The target was a DUF3846 domain-containing protein from Microbacteriaceae.

Target sequence: MVRGIYLPADDREELVVRDFADASDYTRCVDGYFESVDVPDLGITIYVNEIGLLRRLPFNSRASFLWWYYVPAARESLLVGDAVIVGWPDADGESTDVPDAVLWLLTEPIEHGITVRLDNAPGSDVHPMSRLAQIVLPLTAGDPSLLMSSARFASYFDALAWALVLEQRWPEADGVKVVPLVEGRPRPDR

Starting minibinder sequence: MSKSKEEAFEEVKPFIKDIVDGMFEKFKKAIKKSGNPDIDEDEIKEILDPYGDYLKNIFYKQLSQ

Co-folded model of the target and the binder:
Amino acid sequence: MVRGIYLPADDREELVVRDFADASDYTRCVDGYFESVDVPDLGITIYVNEIGLLRRLPFNSRASFLWWYYVPAARESLLVGDAVIVGWPDADGESTDVPDAVLWLLTEPIEHGITVRLDNAPGSDVHPMSRLAQIVLPLTAGDPSLLMSSARFASYFDALAWALVLEQRWPEADGVKVVPLVEGRPRPDR
Amino acid sequence: MSKSKEEAFEEVKPFIKDIVDGMFEKFKKAIKKSGNPDIDEDEIKEILDPYGDYLKNIFYKQLSQ
Repeated sequence: MVRGIYLPADDREELVVRDFADASDYTRCVDGYFESVDVPDLGITIYVNEIGLLRRLPFNSRASFLWWYYVPAARESLLVGDAVIVGWPDADGESTDVPDAVLWLLTEPIEHGITVRLDNAPGSDVHPMSRLAQIVLPLTAGDPSLLMSSARFASYFDALAWALVLEQRWPEADGVKVVPLVEGRPRPDR
Repeated sequence: MSKSKEEAFEEVKPFIKDIVDGMFEKFKKAIKKSGNPDIDEDEIKEILDPYGDYLKNIFYKQLSQ
């Protein structure tokens, strides 16, 4: 039995934390033979239908944005159809439990924010950043290069989607990170 | 079974619009919950619309395989 996440393509459906008995459970969840993508920084594998694009299965925005956020090279590819998330394979090639840190990020009813680190100080009128001032503000008065989203997102996936928007719209940013907010302040993403 | 590339792309466009519209609505809710004042919705849409175009390009490339 392997603990993982069933992530429907329809983002109106909540994810389901469950145990998977074997690979036939993956096959049932994705409705056919599956292929995998890895997210090494999270220690997870995402399974989707191997012919989902040929079958015109619906875009899975949560799975795709999660993959793209951690694996920028993947941003020219799509994940479609229902997805299964489990931990990275062990030395024997067997699936492992999804990491507790990932379960916490994806399931805890906490708010998330987005931090942006700039190479240059914000506030220059010649940078597109002035149009982004509604989205990000200085986190502290003492460090103008560290910005925080004015929005507090109810789910990690919503914050991920907007982090990807900021990264594309703001290529000068040194880092765009989704961070959990505990008592209204940012904490490191784990 | 399979559709032409152009027919498949026309079916995808409404999904991309729904995704971008949903991101906009979720952002508005997140801003209001933070206690921030009025949002200039046109500026937020200006930020999001090019990302919608980016998503369309990714879908189009994938459908051309």

All structures and outcomes described here were predicted computationally, and none was measured.

## Candidate 1

In F27L+P50I+Y54R, the binder's Phe27 had lain against target residues Ile135, Ala151, Phe153 and Trp162, its Pro50 against Arg169 and its Tyr54 against Gln168. Predicted binding was much weaker than for the starting design, which remained the baseline. No reliable binding mode emerged, perhaps partly because leucine could not replace the aromatic ring.

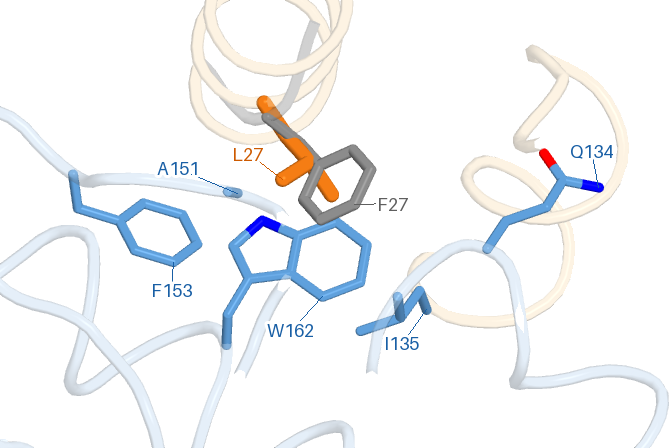
F27L is overlaid on the earlier pose, with the old side chain gray, the new one orange and target residues, including Ile135, Phe153 and Trp162, blue. Only one of the repeated predictions is pictured each time, with dashes for its possible hydrogen bonds; the text goes by what most predictions agree on, which may be fewer bonds.

## Candidate 2

D40E+K61R+L63F replaced binder Asp40, whose backbone hydrogen-bonded to target Gln134, Lys61, which formed a salt bridge with target Glu76, and Leu63, which had no stable partner. The calculation strongly disfavored it. Although every charge was preserved, the binder could not be placed confidently, and the cause was unclear.

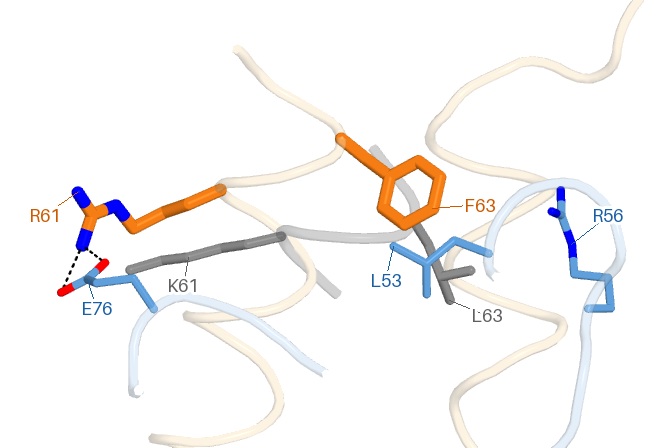
K61R+L63F is shown with target Leu53, Arg56 and Glu76.

## Candidate 3

I19V+F27L+I31F altered the binder's first helix, where Ile19 met target Phe59, Phe27 the patch around target Trp162, and Ile31 target Ser150 and Ala151. A large predicted loss followed, with no dependable complex. The recurrence of F27L cast suspicion on it, although it was never tested alone.

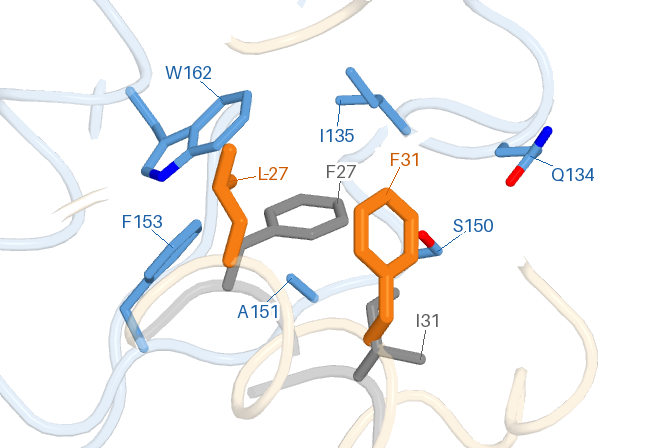
F27L+I31F is overlaid on the earlier pose near target Ile135, Ala151, Phe153 and Trp162.

## Candidate 4

Before E43D+E46A+Q62E, binder Glu43 hydrogen-bonded to target Gln134, Glu46 paired with target Arg131, and Gln62 bonded to the backbone of target Glu76. Predicted affinity decreased, and the binder's position became uncertain. Removing a salt bridge and placing an acid near Glu76 may both have contributed.

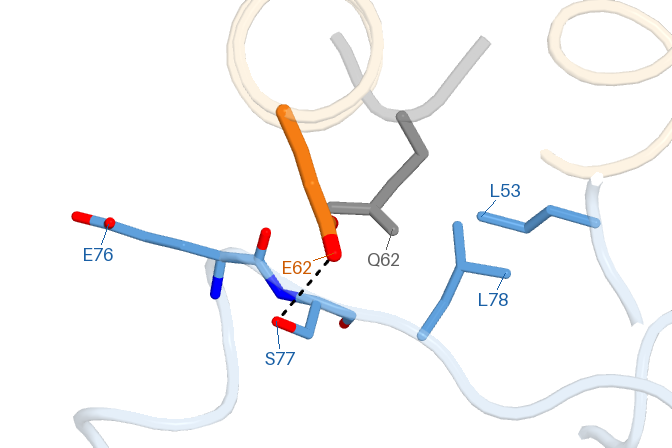
Q62E is shown with target Leu53, Glu76, Ser77 and Leu78.

## Candidate 5

G22R+S34G+I58V changed binder Gly22, which had no stable contact, Ser34, which hydrogen-bonded to the backbone of target Ser150, and Ile58, which rested on target Trp68, Glu76 and Leu78. The result was a large predicted gain, and this candidate became the baseline.

Arg22 formed a salt bridge with target Asp11 and lay against target Arg12 despite their like charges. Gly34 only grazed the target, and Val58 kept Glu76 and Leu78 but left Trp68. Binder Phe27 also exchanged target Ala151 for Ala161 and Val165. The new ion pair was a plausible contributor, but the three effects could not be separated.

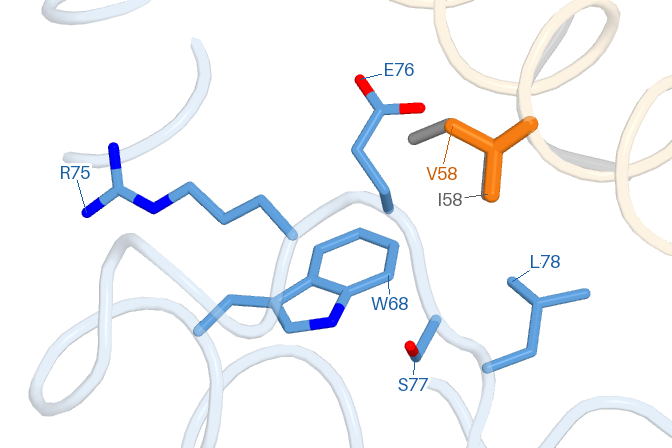
I58V is shown with target Trp68, Glu76 and Leu78.

## Candidate 6

I31F+E43D replaced binder Ile31, then touching target Ala151, and Glu43, by then only brushing target Arg131. The pair was predicted to be harmless but offered no clear gain, so it was not retained. Phe31 reached target Val136, Ser150, Ala151 and Trp162, while Asp43 formed a salt bridge with Arg131 and touched target Leu132. These added contacts did not explain the neutral result.

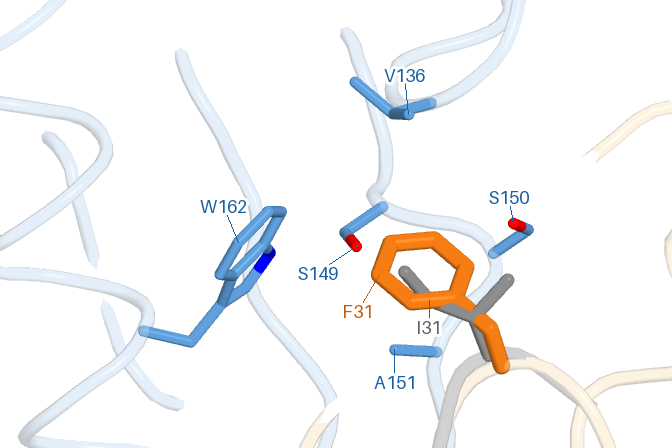
I31F is shown with target Val136, Ser150, Ala151 and Trp162.

## Candidate 7

A30R+P37H+L55Y involved binder Ala30, which touched target Phe153 and shared a backbone hydrogen bond with target Arg152, the unengaged loop residue Pro37, and Leu55, which met target Trp68. It was predicted to be very harmful and gave no trustworthy pose. A long side chain at position 30 may have kept the two backbones apart.

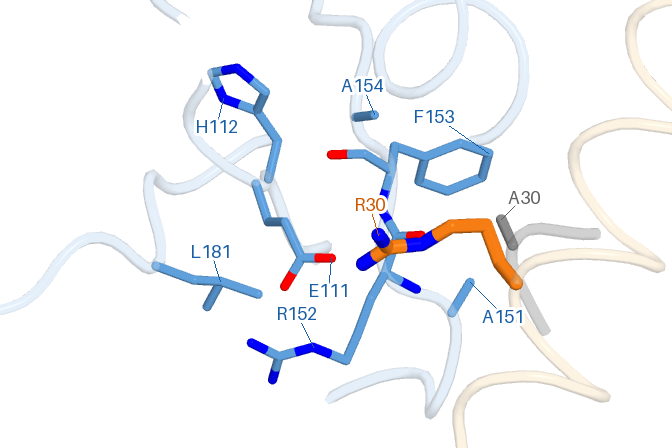
A30R is overlaid on the earlier pose near target Ala151, Arg152 and Phe153.

## Candidate 8

R22A+A30E+E43S changed binder Arg22, paired with target Asp11, Ala30, beside target Arg152 and Phe153, and Glu43, near target Arg131. Predicted affinity fell sharply, leaving the complex unresolved. Alanine could not maintain the salt bridge, and Glu30 may have been too large or repelled by target Asp158.

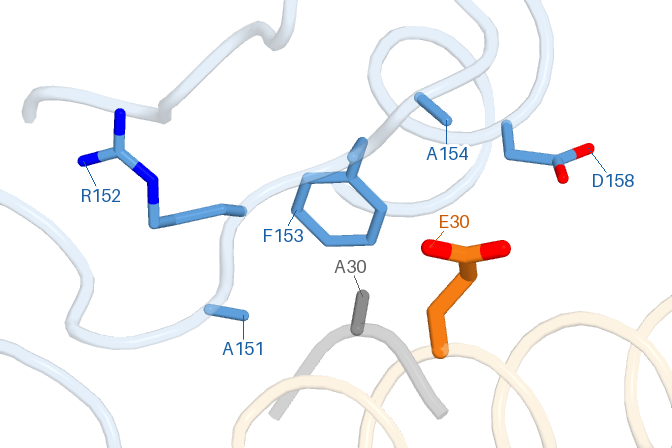
A30E is shown with target Arg152, Phe153 and Asp158.

## Candidate 9

Y54W+F59N exchanged two aromatic residues of the binder's second helix. Tyr54 had touched target Gln168 and hydrogen-bonded to the backbone of target Arg75, while Phe59 lay on the target's own Phe59 and Leu78. The candidate was strongly disfavored and could not be docked reliably. Polar asparagine probably suited that hydrophobic patch poorly, and tryptophan lacked the tyrosine hydroxyl.

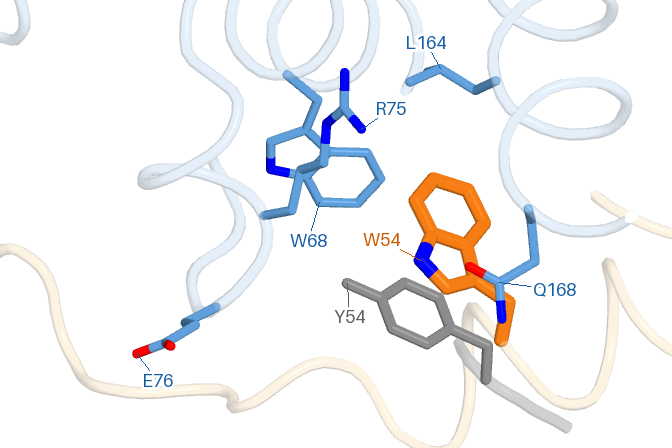
Y54W is shown with target Trp68, Arg75 and Gln168.

## Candidate 10

In R22Y+F27V+E43D, binder Arg22 had paired with target Asp11, Phe27 had contacted target Phe153, Ala161, Trp162 and Val165, and Glu43 had grazed target Arg131. Predicted binding was far weaker, with no settled arrangement. Since E43D was tolerated alongside I31F, loss of the salt bridge or the Phe27 ring seemed the likelier cause.

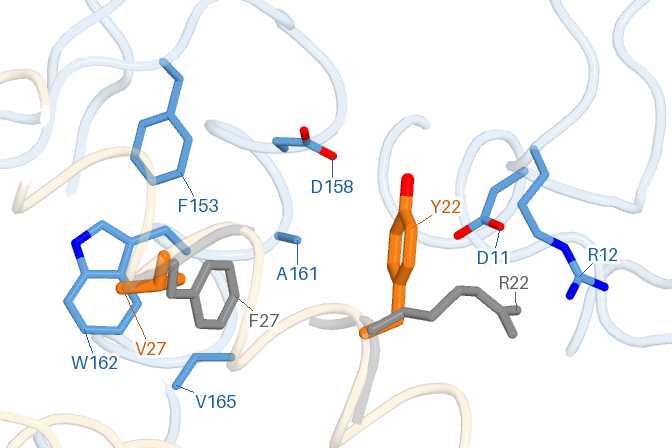
R22Y+F27V is overlaid on the earlier pose near target Asp11, Arg12, Phe153 and Trp162.

## Candidate 11

P37L+E43A+Y51D replaced binder Pro37 and Glu43, which made little or no contact, and Tyr51, which nestled among target Phe65, Leu164, Val165 and Gln168. The predicted loss was large, and no new contacts could be assigned. Placing a short, charged side chain on this mostly nonpolar surface was probably costly.

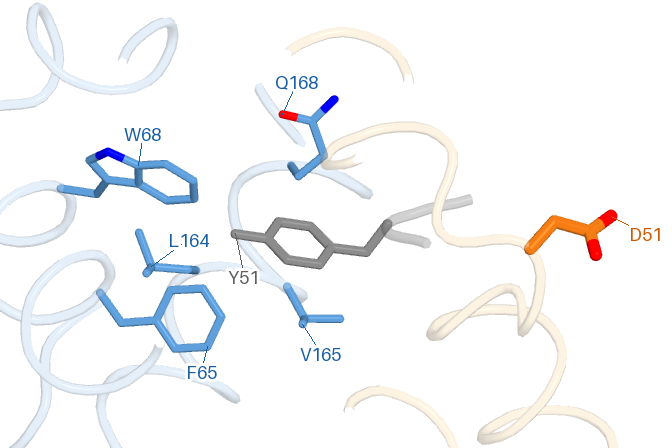
Y51D is overlaid on the earlier pose near target Phe65, Trp68, Leu164 and Val165.

## Candidate 12

A30L+G34D+L63R altered binder Ala30, backbone-bonded to target Arg152, along with Gly34 and Leu63, which lightly touched target Ser150 and Arg56, respectively. The calculation heavily disfavored the combination and found no convincing pose. Crowding at position 30 was again a possible explanation, although two new charges arrived with it.

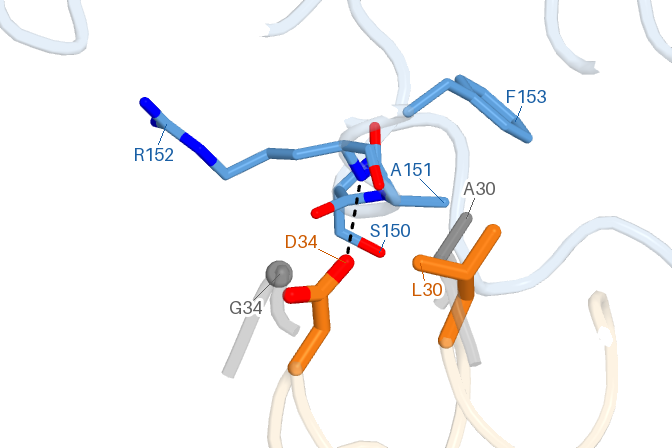
A30L+G34D is shown with target Ser150, Ala151, Arg152 and Phe153.

## Candidate 13

Before K26E+G34H, binder Lys26 bridged target Asp11 and Asp158, and Gly34 skimmed target Ser150 and Arg152. Predicted affinity decreased greatly, and the binding mode was undefined. The charge reversal presumably turned attraction to both aspartates into repulsion, though His34 may also have mattered.

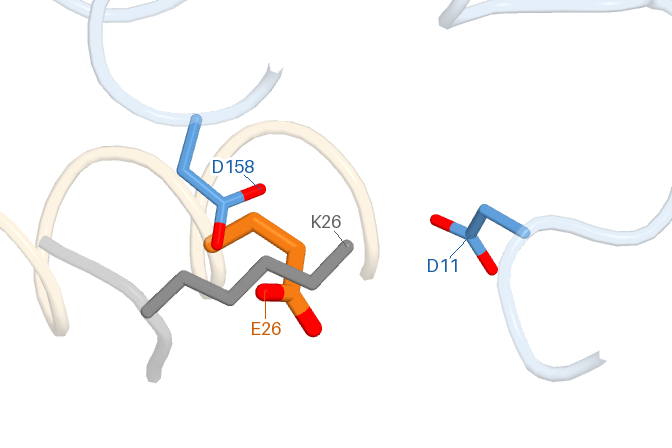
K26E is overlaid on the earlier pose near target Asp11 and Asp158.

## Candidate 14

R22K+Y51N+L63V changed binder Arg22, paired with target Asp11, Tyr51, seated by target Phe65 and Val165, and Leu63, just reaching target Arg56. Predicted binding was much weaker. The binder shifted, none of the new residues held a stable contact, and its Ala30 lost the backbone bond to target Arg152. Removing the ring at position 51 may have loosened an anchor, and lysine did not reproduce arginine's salt bridge here.

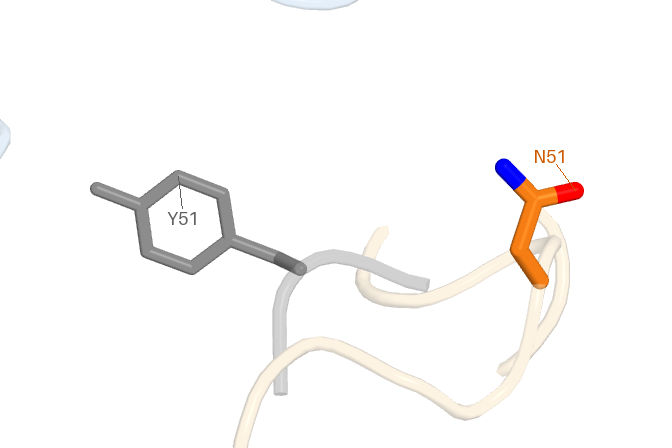
Y51N is shown with the earlier binder overlaid on the candidate's pose and no target residue near enough to draw.

## Candidate 15

E11Y+K26I+A30D replaced binder Glu11, in marginal contact with target Arg56, Lys26, between target Asp11 and Asp158, and Ala30, against target Arg152 and Phe153. The set was predicted to be very harmful, yielding no credible complex. Removing a positive charge and adding an acid near these aspartates probably spoiled the electrostatic match.

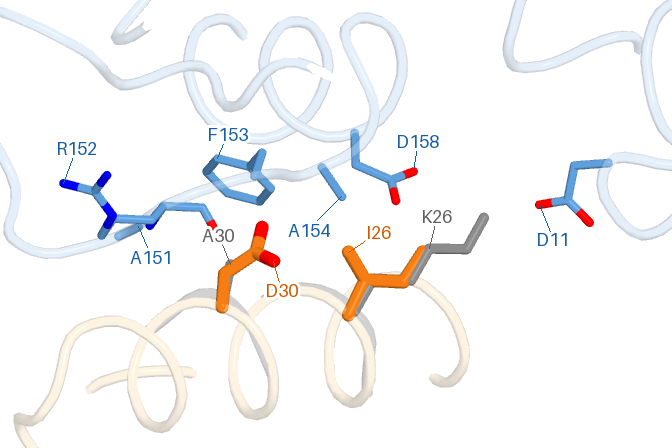
K26I+A30D is overlaid on the earlier pose near target Asp11, Arg152, Phe153 and Asp158.

## Candidate 16

In I19V+Y51F, binder Ile19 had touched target Phe59, and Tyr51 had met target Phe65, Leu164, Val165 and Gln168. Predicted binding was stronger, and both substitutions were retained.

Val19 kept its contact and added target Ser61, while Phe51 kept the tyrosine's partners and added target Trp68. Elsewhere, binder Val12 and Met23 gained contacts with target Arg56 and Ala161, respectively, although binder Phe27 lost Ala161 and Val165. Dropping the hydroxyl may have suited the nonpolar site around position 51, but neither substitution was isolated.

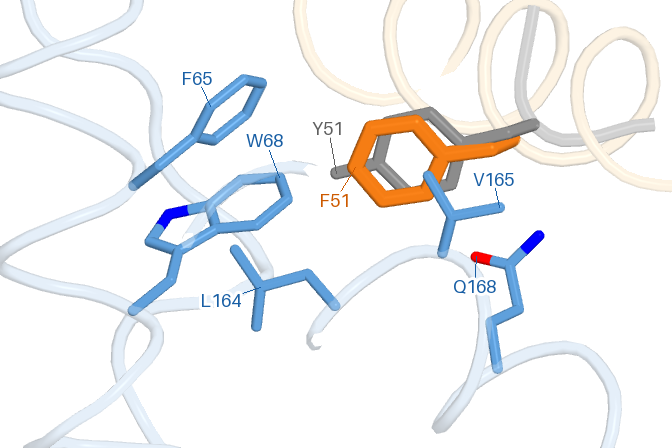
Y51F is shown with target Phe65, Trp68, Leu164, Val165 and Gln168.

## The resulting design

Candidate 16 was the best overall, carrying I19V+G22R+S34G+Y51F+I58V. Its interface was confidently modelled, and its predicted binding was far stronger than that of the starting design.

Final sequence: MSKSKEEAFEEVKPFIKDVVDRMFEKFKKAIKKGGNPDIDEDEIKEILDPFGDYLKNVFYKQLSQ

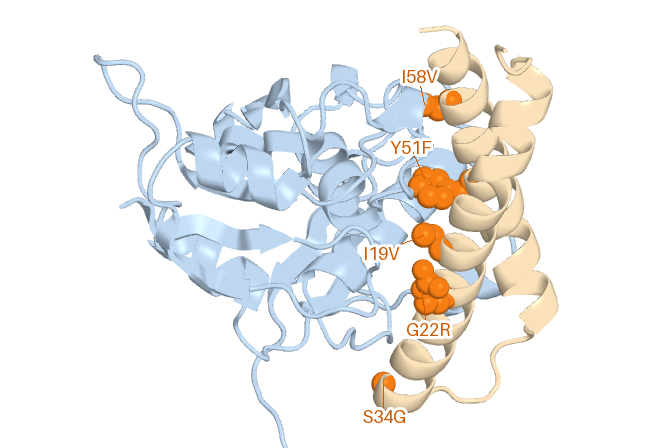
The final complex is shown with the target pale blue, the binder pale orange and side chains differing from the start as orange spheres.

Because substitutions always came in groups, the preferences at single positions remained inferences. The predictions favored a hydrophobic binder face with aromatic anchors: Phe27 against target Phe153 and Trp162, Phe51 among target Phe65, Trp68, Leu164 and Val165, and Phe59 against target Leu53, Leu78 and Val80. Valine sufficed at binder positions 19 and 58. Around this face, they favored Arg22 and Lys26 opposite the acidic patch of target Asp11 and Asp158, a small Ala30 close to the backbone of target Arg152, and Tyr54 and Gln62 hydrogen-bonding to the backbone of target Arg75 and Leu78.

The calculation disfavored candidates that replaced an aromatic anchor with a smaller or polar residue, enlarged position 30, or removed or reversed the positive charge facing the target's aspartates.